# Side-chain changes in a minibinder against phosphoribosyl-AMP cyclohydrolase

The target is phosphoribosyl-AMP cyclohydrolase.

Target sequence: MFCNLSPMIDFDALKSEKGLILAVVQDQLSREVLMCAYMNREALEKTVETGITHFWSRSRQQLWKKGETSGHVQKVKEIRVDCDMDSLLLLVEQVGGACHMGYRSCFYRNLEGEVVGEKVFEPDEVYKS

Starting binder sequence: GKEFERQVKRKVKEFKKELLKKGIKVDDKDLERSVRRYIAESWANGNKKAHFAFFLDYYMKPP

Predicted structure:
Amino acid sequence: MFCNLSPMIDFDALKSEKGLILAVVQDQLSREVLMCAYMNREALEKTVETGITHFWSRSRQQLWKKGETSGHVQKVKEIRVDCDMDSLLLLVEQVGGACHMGYRSCFYRNLEGEVVGEKVFEPDEVYKS
Amino acid sequence: GKEFERQVKRKVKEFKKELLKKGIKVDDKDLERSVRRYIAESWANGNKKAHFAFFLDYYMKPP
Repeated sequence: MFCNLSPMIDFDALKSEKGLILAVVQDQLSREVLMCAYMNREALEKTVETGITHFWSRSRQQLWKKGETSGHVQKVKEIRVDCDMDSLLLLVEQVGGACHMGYRSCFYRNLEGEVVGEKVFEPDEVYKS
Repeated sequence: GKEFERQVKRKVKEFKKELLKKGIKVDDKDLERSVRRYIAESWANGNKKAHFAFFLDYYMKPP
């Protein structure tokens, strides 16, 4: 009998909370943290299947493909699991910016309210509306 | 202001149509609140056009 066991971490191996796991999204080259969002099983499976980040919208109770209409998708290069198995780190190639207001990262303000992040596009100046 | 409210009304109609085309469930009061907040944030950042292309990610990931 030939048995070849390859470790695979699927959603059942994760320590989810009410069917959700936190996903931290990081630029694979600069290592800048771009955003955080939640995934359920479907979101993780779609992300692995397509190579594009998908999340679960808690407020809309629906699957969400990041960048679907803007084209600012996040192409997955690697998915890591934290040591407690209760969060994910997604290393991505970010097309354009992760923030709808034109910033590369959603973490563009500090606690003093100052803009500290890089603005990489102007929403008003984009050709496709 | 009057310009702000006019844009909100116009964009609620526009964005509802786009969301429904994508099969996204819409509650009218919630959509209006989301559009209003999005436009207010956009204006505060100097962005006047409120394109649906960037609204969708915002709508799906509110705080």

All structures and binding effects described here are computed, not measured.

## 1. Y38F and F54W

The binder's Y38, in helix 2, rests against the target's H100 and M101, while F54, in helix 3, meets target residues S70, F121, P123 and V126. Changing both leaves predicted binding about the same, so the starting design stays. W54 adds target contacts at H72, Y127 and the P123 backbone, but F38 loses M101 and the binder's A53 loses its backbone hydrogen bond with S70. Gains and losses may cancel.

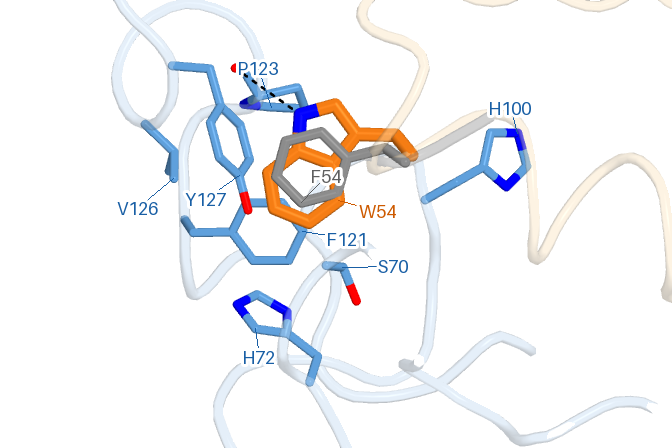
F54W near target residues S70, H72, F121 and P123, with the old side chain gray, the new one orange and the target's residues blue. Only one of the repeated predictions is pictured each time, with dashes for its possible hydrogen bonds; a bond that most other predictions lack is treated as absent in the text.

## 2. I24V, Y38S and E41L

Binder loop residue I24 touches the target's Q62. In helix 2, Y38 lies against target H100 and M101, and E41 hydrogen-bonds to the former and touches the latter. The variant is predicted to weaken binding greatly and is dropped. No reliable complex emerges. Losing both the ring and the hydrogen bond at H100 is a plausible cause, though neither is tested alone.

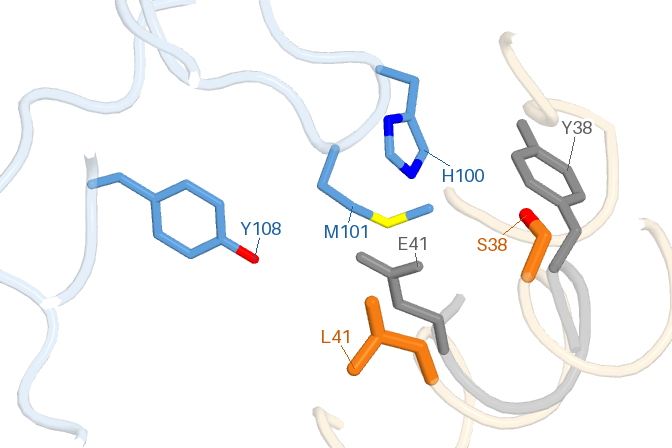
E41L and Y38S, overlaid on the earlier pose, near target H100, M101 and Y108.

## 3. K49D

K49, in the loop before the binder's helix 3, touches and hydrogen-bonds to the target's D124. Reversing its charge makes little difference to predicted binding, and lysine stays. D49 bonds to target S129 instead, while the binder's N47 picks up D124, suggesting that this loop can trade partners cheaply.

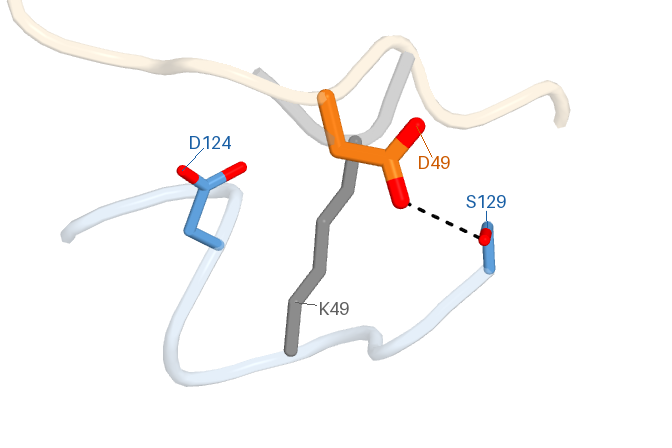
K49D with target D124 and S129.

## 4. A53G, D57H and K61R

All three positions lie in binder helix 3. The A53 backbone bonds to target T69 and S70. D57 forms a salt bridge with target K66 and hydrogen bonds to W64 and the G67 backbone, while K61 touches target A37 and W64 and bonds to the C36 backbone. Together the changes are predicted to weaken binding sharply, and they are discarded. The binder cannot be placed with confidence. Glycine may loosen the helix, and histidine lacks the negative charge that suits K66.

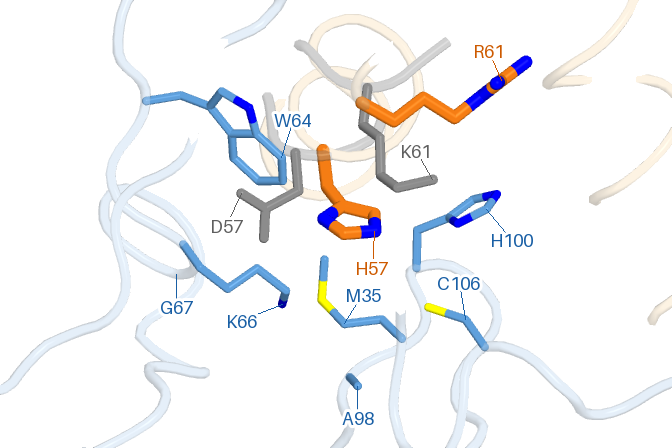
D57H and K61R near target M35, W64, K66 and G67.

## 5. D57E and Y59R

In helix 3, D57 engages the target's W64, K66 and G67, and Y59 lies against target R60, bonding to it through the backbone. This pair is predicted to weaken binding severely and is not kept. The bound arrangement is uncertain. Glutamate preserves the charge but may overshoot its partners, or the new arginine may repel R60.

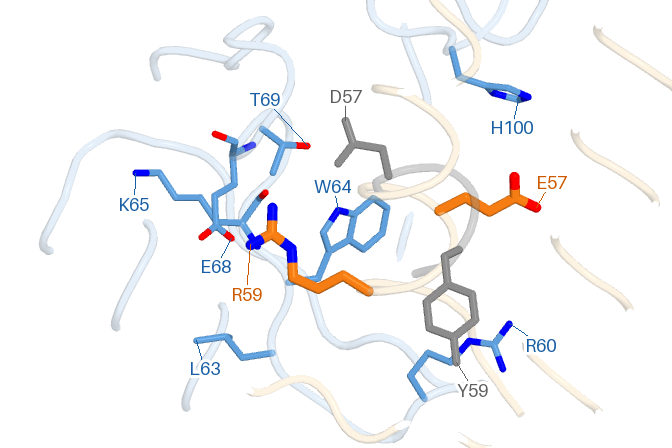
D57E and Y59R, overlaid on the earlier pose, near target R60, W64 and E68.

## 6. I24Y and N47Y

These residues sit in separate binder loops, I24 against the target's Q62 and N47 against its P123. The tyrosines are predicted to strengthen binding, and the variant becomes the best design so far. Y24 keeps Q62 and adds a hydrogen bond to target E68. Y47 spreads over target M101, E122, P123 and D124, bonding to K119 and E122. A broad ring with a hydroxyl probably suits these partly charged surfaces, although the share of each change is unknown.

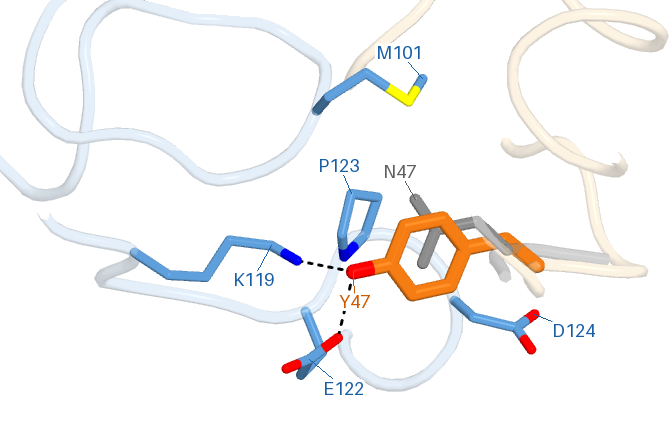
N47Y among target M101, K119, E122, P123 and D124.

## 7. A44E

A44, in binder helix 2, has no lasting contact with the target. Predicted binding is essentially unchanged with glutamate, so alanine stays. E44 finds no steady partner either, which probably explains the tolerance.

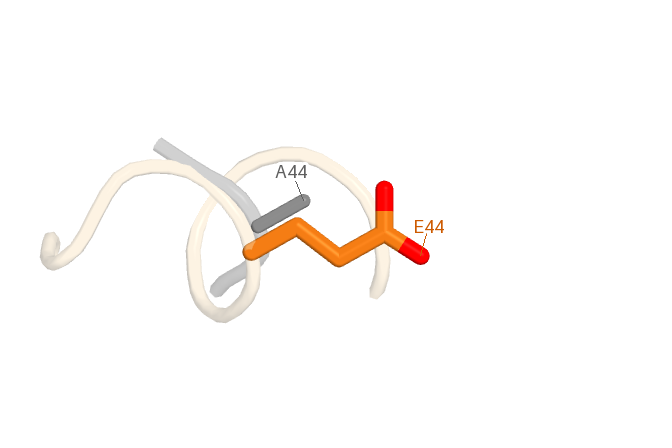
A44E, with no target residue near enough to be drawn.

## 8. E41N and F54L

E41 in helix 2 bonds to the target's H100 and touches M101, while F54 in helix 3 sits among target S70, H72, F121, P123 and V126. Shrinking both is predicted to weaken binding greatly, and neither change is retained. N41 only grazes the target, and L54 reaches just P123 and Y127. The binder's Y47 and K61 also lose contacts. The smaller side chains seem unable to span their sites, though either could dominate the loss.

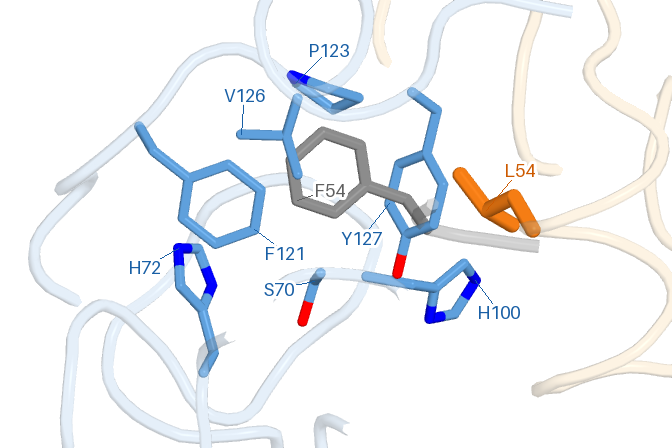
F54L near target S70, H72, F121, P123 and Y127.

## 9. S34D and Y47L

S34 in helix 2 hydrogen-bonds to the target's R60, and loop residue Y47 covers the patch around target P123, bonding to K119 and E122. The combination is predicted to weaken binding and is set aside. D34 gains a salt bridge with R60, but L47, although it keeps much of the packing, cannot make tyrosine's hydrogen bonds. Their loss may outweigh the new charge pair.

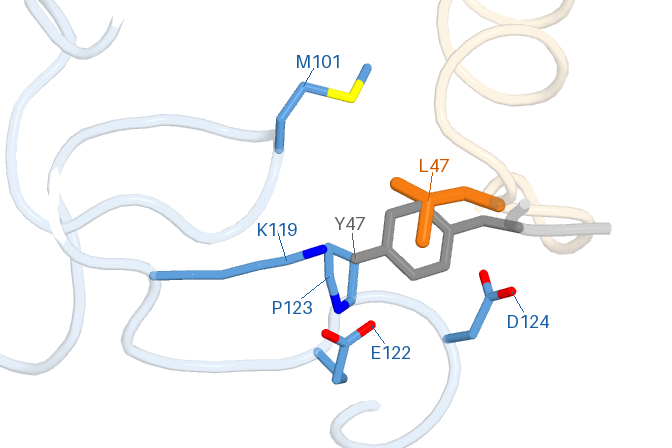
Y47L beside target M101, K119, E122, P123 and D124.

## 10. S42I, H51W and F52Y

S42 in helix 2 brushes the target's M101, loop residue H51 bonds to the backbone of target D124, and F52 in helix 3 touches target T69. Enlarging all three is predicted to weaken binding drastically, so the best design so far stands. There is no dependable structure to show why, though crowding at the start of helix 3 is possible.

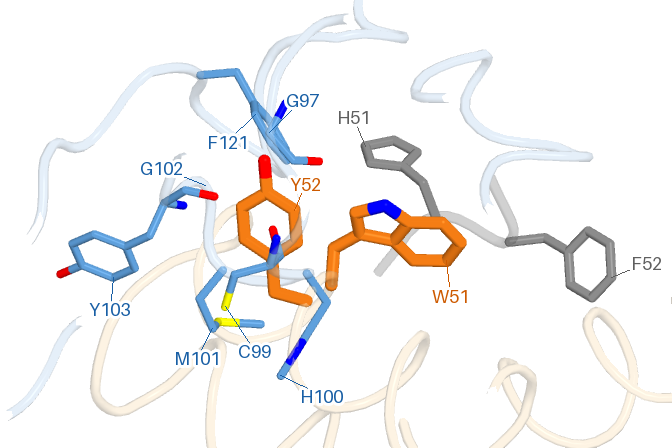
H51W and F52Y, overlaid on the earlier pose, near target H100, M101, Y103 and F121.

## 11. K22R and K49E

K22 in helix 1 forms a salt bridge with the target's E68 and touches T69, while the backbone of loop residue K49 bonds to target D124. Predicted binding holds roughly level, and the changes are not adopted. R22 keeps only T69, and E49 hardly reaches D124, so the lost polar contacts appear dispensable.

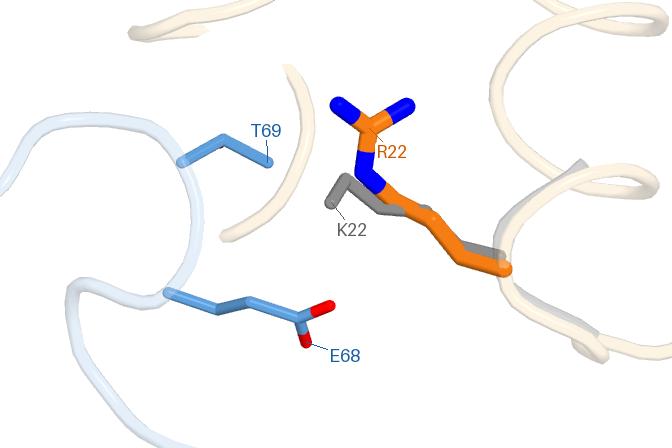
K22R with target E68 and T69.

## 12. Y24V, Y38F and Y47H

Of these binder tyrosines, Y24 touches target Q62 and bonds to E68, Y38 lies on target H100 and M101, and Y47 bonds to target K119 and E122. Replacing them is predicted to weaken binding, so all remain. V24 makes only faint contact with Q62, F38 loses M101, and H47 keeps K119 but gives up E122 and D124. Since Y38F also appears in the neutral first variant, the two loop changes are the likelier cause.

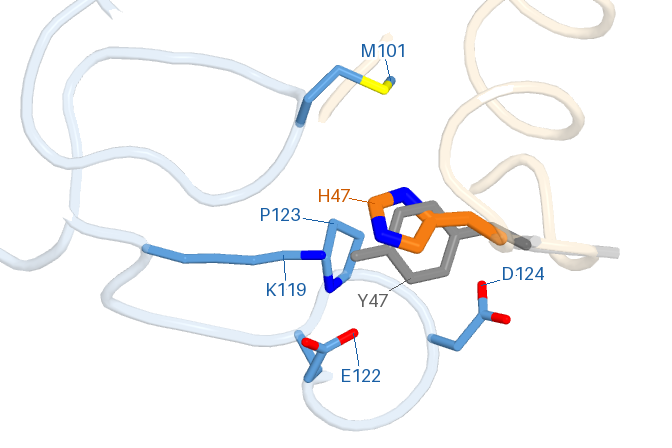
Y47H near target M101, K119, E122, P123 and D124.

## 13. H51F and F52N

Where the binder's loop enters helix 3, H51 touches and bonds to target D124, and F52 rests on target T69. The variant is predicted to weaken binding greatly and is rejected. It has no well-defined placement, so contacts offer no explanation. As in variant 10, a large aromatic group at 51 accompanies the loss of F52, and either may be responsible.

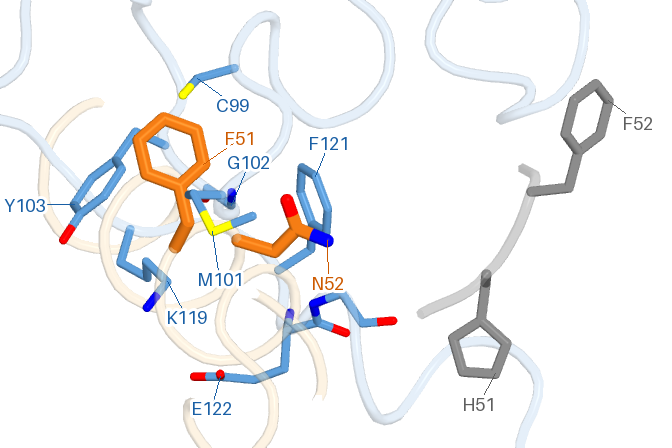
H51F and F52N, overlaid on the earlier pose, near target M101, Y103, F121 and P123.

## 14. H51P

Here binder loop residue H51, which bonds to the backbone of target D124, changes alone. Proline is predicted to strengthen binding and joins the best design so far. P51 touches target V126, and the binder's K49 now bonds to the D124 backbone. Proline restricts the backbone and often favors the start of a helix, so it may hold this junction in a suitable shape.

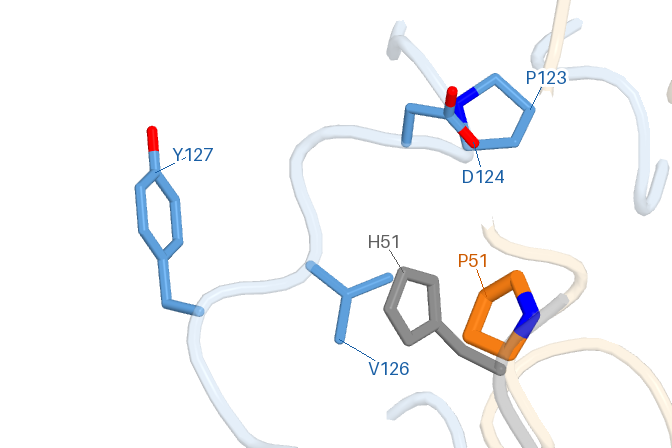
H51P with target P123, D124, V126 and Y127.

## 15. M60V

M60 in helix 3 nestles against the target's S57, R60 and W64, with a backbone hydrogen bond to S57. This single change is predicted to weaken binding sharply, and methionine stays. V60 keeps the bond but no longer packs against S57, and the binder's K25 loses its hold on target Q62. Short, branched valine probably fills the site poorly, and it is also less suited to a helix.

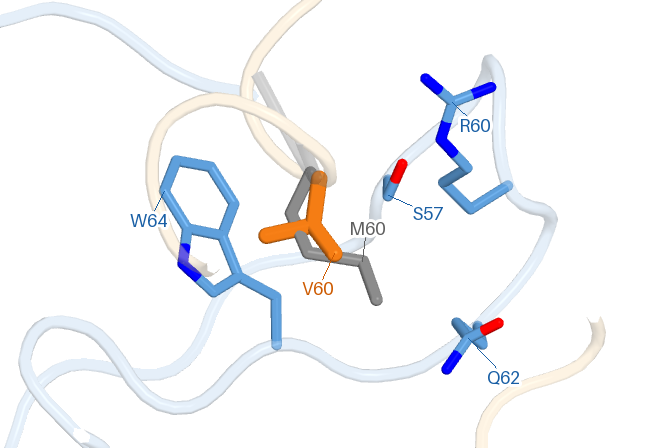
M60V among target S57, R60, Q62 and W64.

## 16. L56A

L56 in helix 3 lies against the target's E68 and T69. Trimming it has no clear effect on predicted binding, and leucine is retained. A56 still touches T69, suggesting that the extra reach to E68 contributes little.

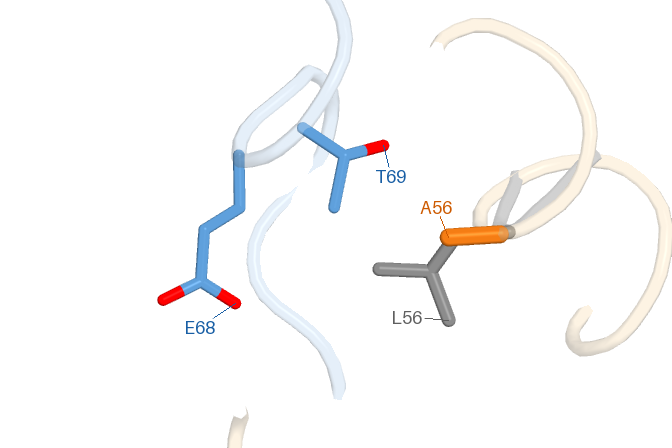
L56A beside target E68 and T69.

## 17. F52Q and D57L

In helix 3, F52 touches target T69, and D57 makes polar contacts with target W64, K66 and G67. The changes are predicted to weaken binding severely and are dropped. No trustworthy bound structure results. Leucine cannot reproduce aspartate's salt bridge or hydrogen bonds, a likely cost, but losing the F52 ring may also matter.

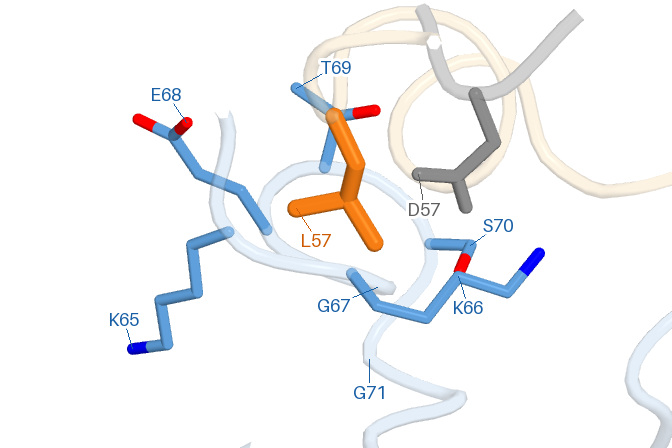
D57L, overlaid on the earlier pose, near target K66, G67 and T69.

## 18. E41K

E41 in helix 2 hydrogen-bonds to the target's H100 and lies against both it and M101. Charge reversal is predicted to weaken binding, so glutamate remains. K41 still touches H100 but loses the bond and the M101 contact, which suggests that this site prefers a hydrogen-bond acceptor.

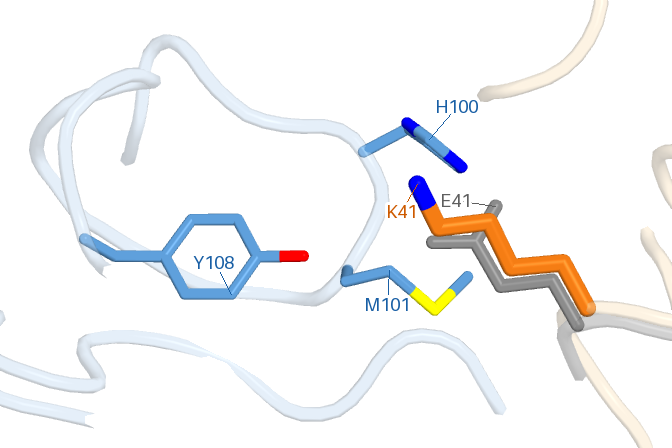
E41K near target H100, M101 and Y108.

## 19. K22L, S42L and P62H

In the best design so far, K22 in helix 1 touches target T69, S42 in helix 2 skims target M101, and P62 in the tail rests on target S59. The three changes are predicted to strengthen binding and are kept. L42 settles against target M101 and P123, the H62 backbone bonds to target R60, and L22 makes only glancing contact. The binder's K48 and K49 lose their backbone bonds to target D124. Better nonpolar packing at 42 is a plausible source of the gain, but no change is isolated.

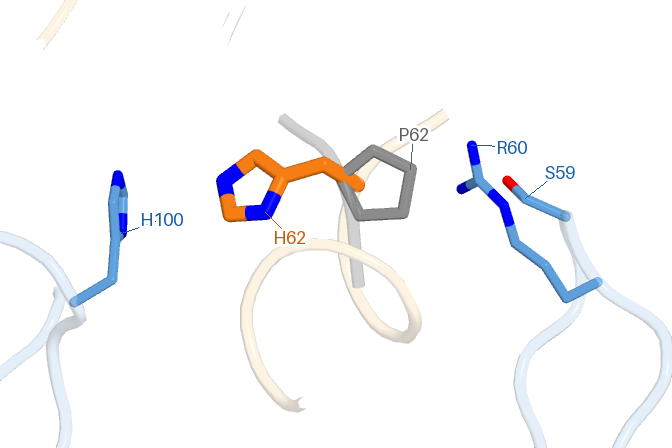
P62H with target S59, R60 and H100.

## What the target wants from a binder

The best design overall is variant 19, which carries K22L, I24Y, S42L, N47Y, H51P and P62H. Together these are predicted to strengthen binding greatly over the start, with a confidently modelled interface.

Final binder sequence: GKEFERQVKRKVKEFKKELLKLGYKVDDKDLERSVRRYIAELWANGYKKAPFAFFLDYYMKHP

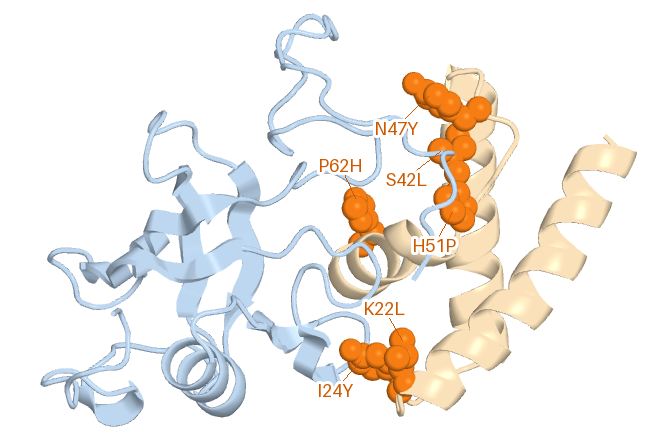
The final complex, with the target pale blue, the binder pale orange and side chains that differ from the start as orange spheres.

The predictions favor preserving the core of binder helix 3: a long, flexible M60 against target S57 and W64, a short, acidic D57 at target K66, and the A53 backbone bonded to target T69 and S70. They also favor F52 and a large aromatic ring at 54. Of these positions, only 60 is tested alone.

Around that core, they favor glutamate at 41 facing target H100, proline at 51, and tyrosines at 24 and 47 that combine packing with hydrogen bonds. Leucine at 42 appears to suit target M101 and P123, though it arrives with L22 and H62. Binder positions 44, 49 and 56 tolerate the changes tried.

The predictions disfavor valine at 60, lysine at 41 and the combinations that remove the loop tyrosines. Every variant replacing D57 or F52, including those with bulky rings at 51, is also predicted to bind much more weakly.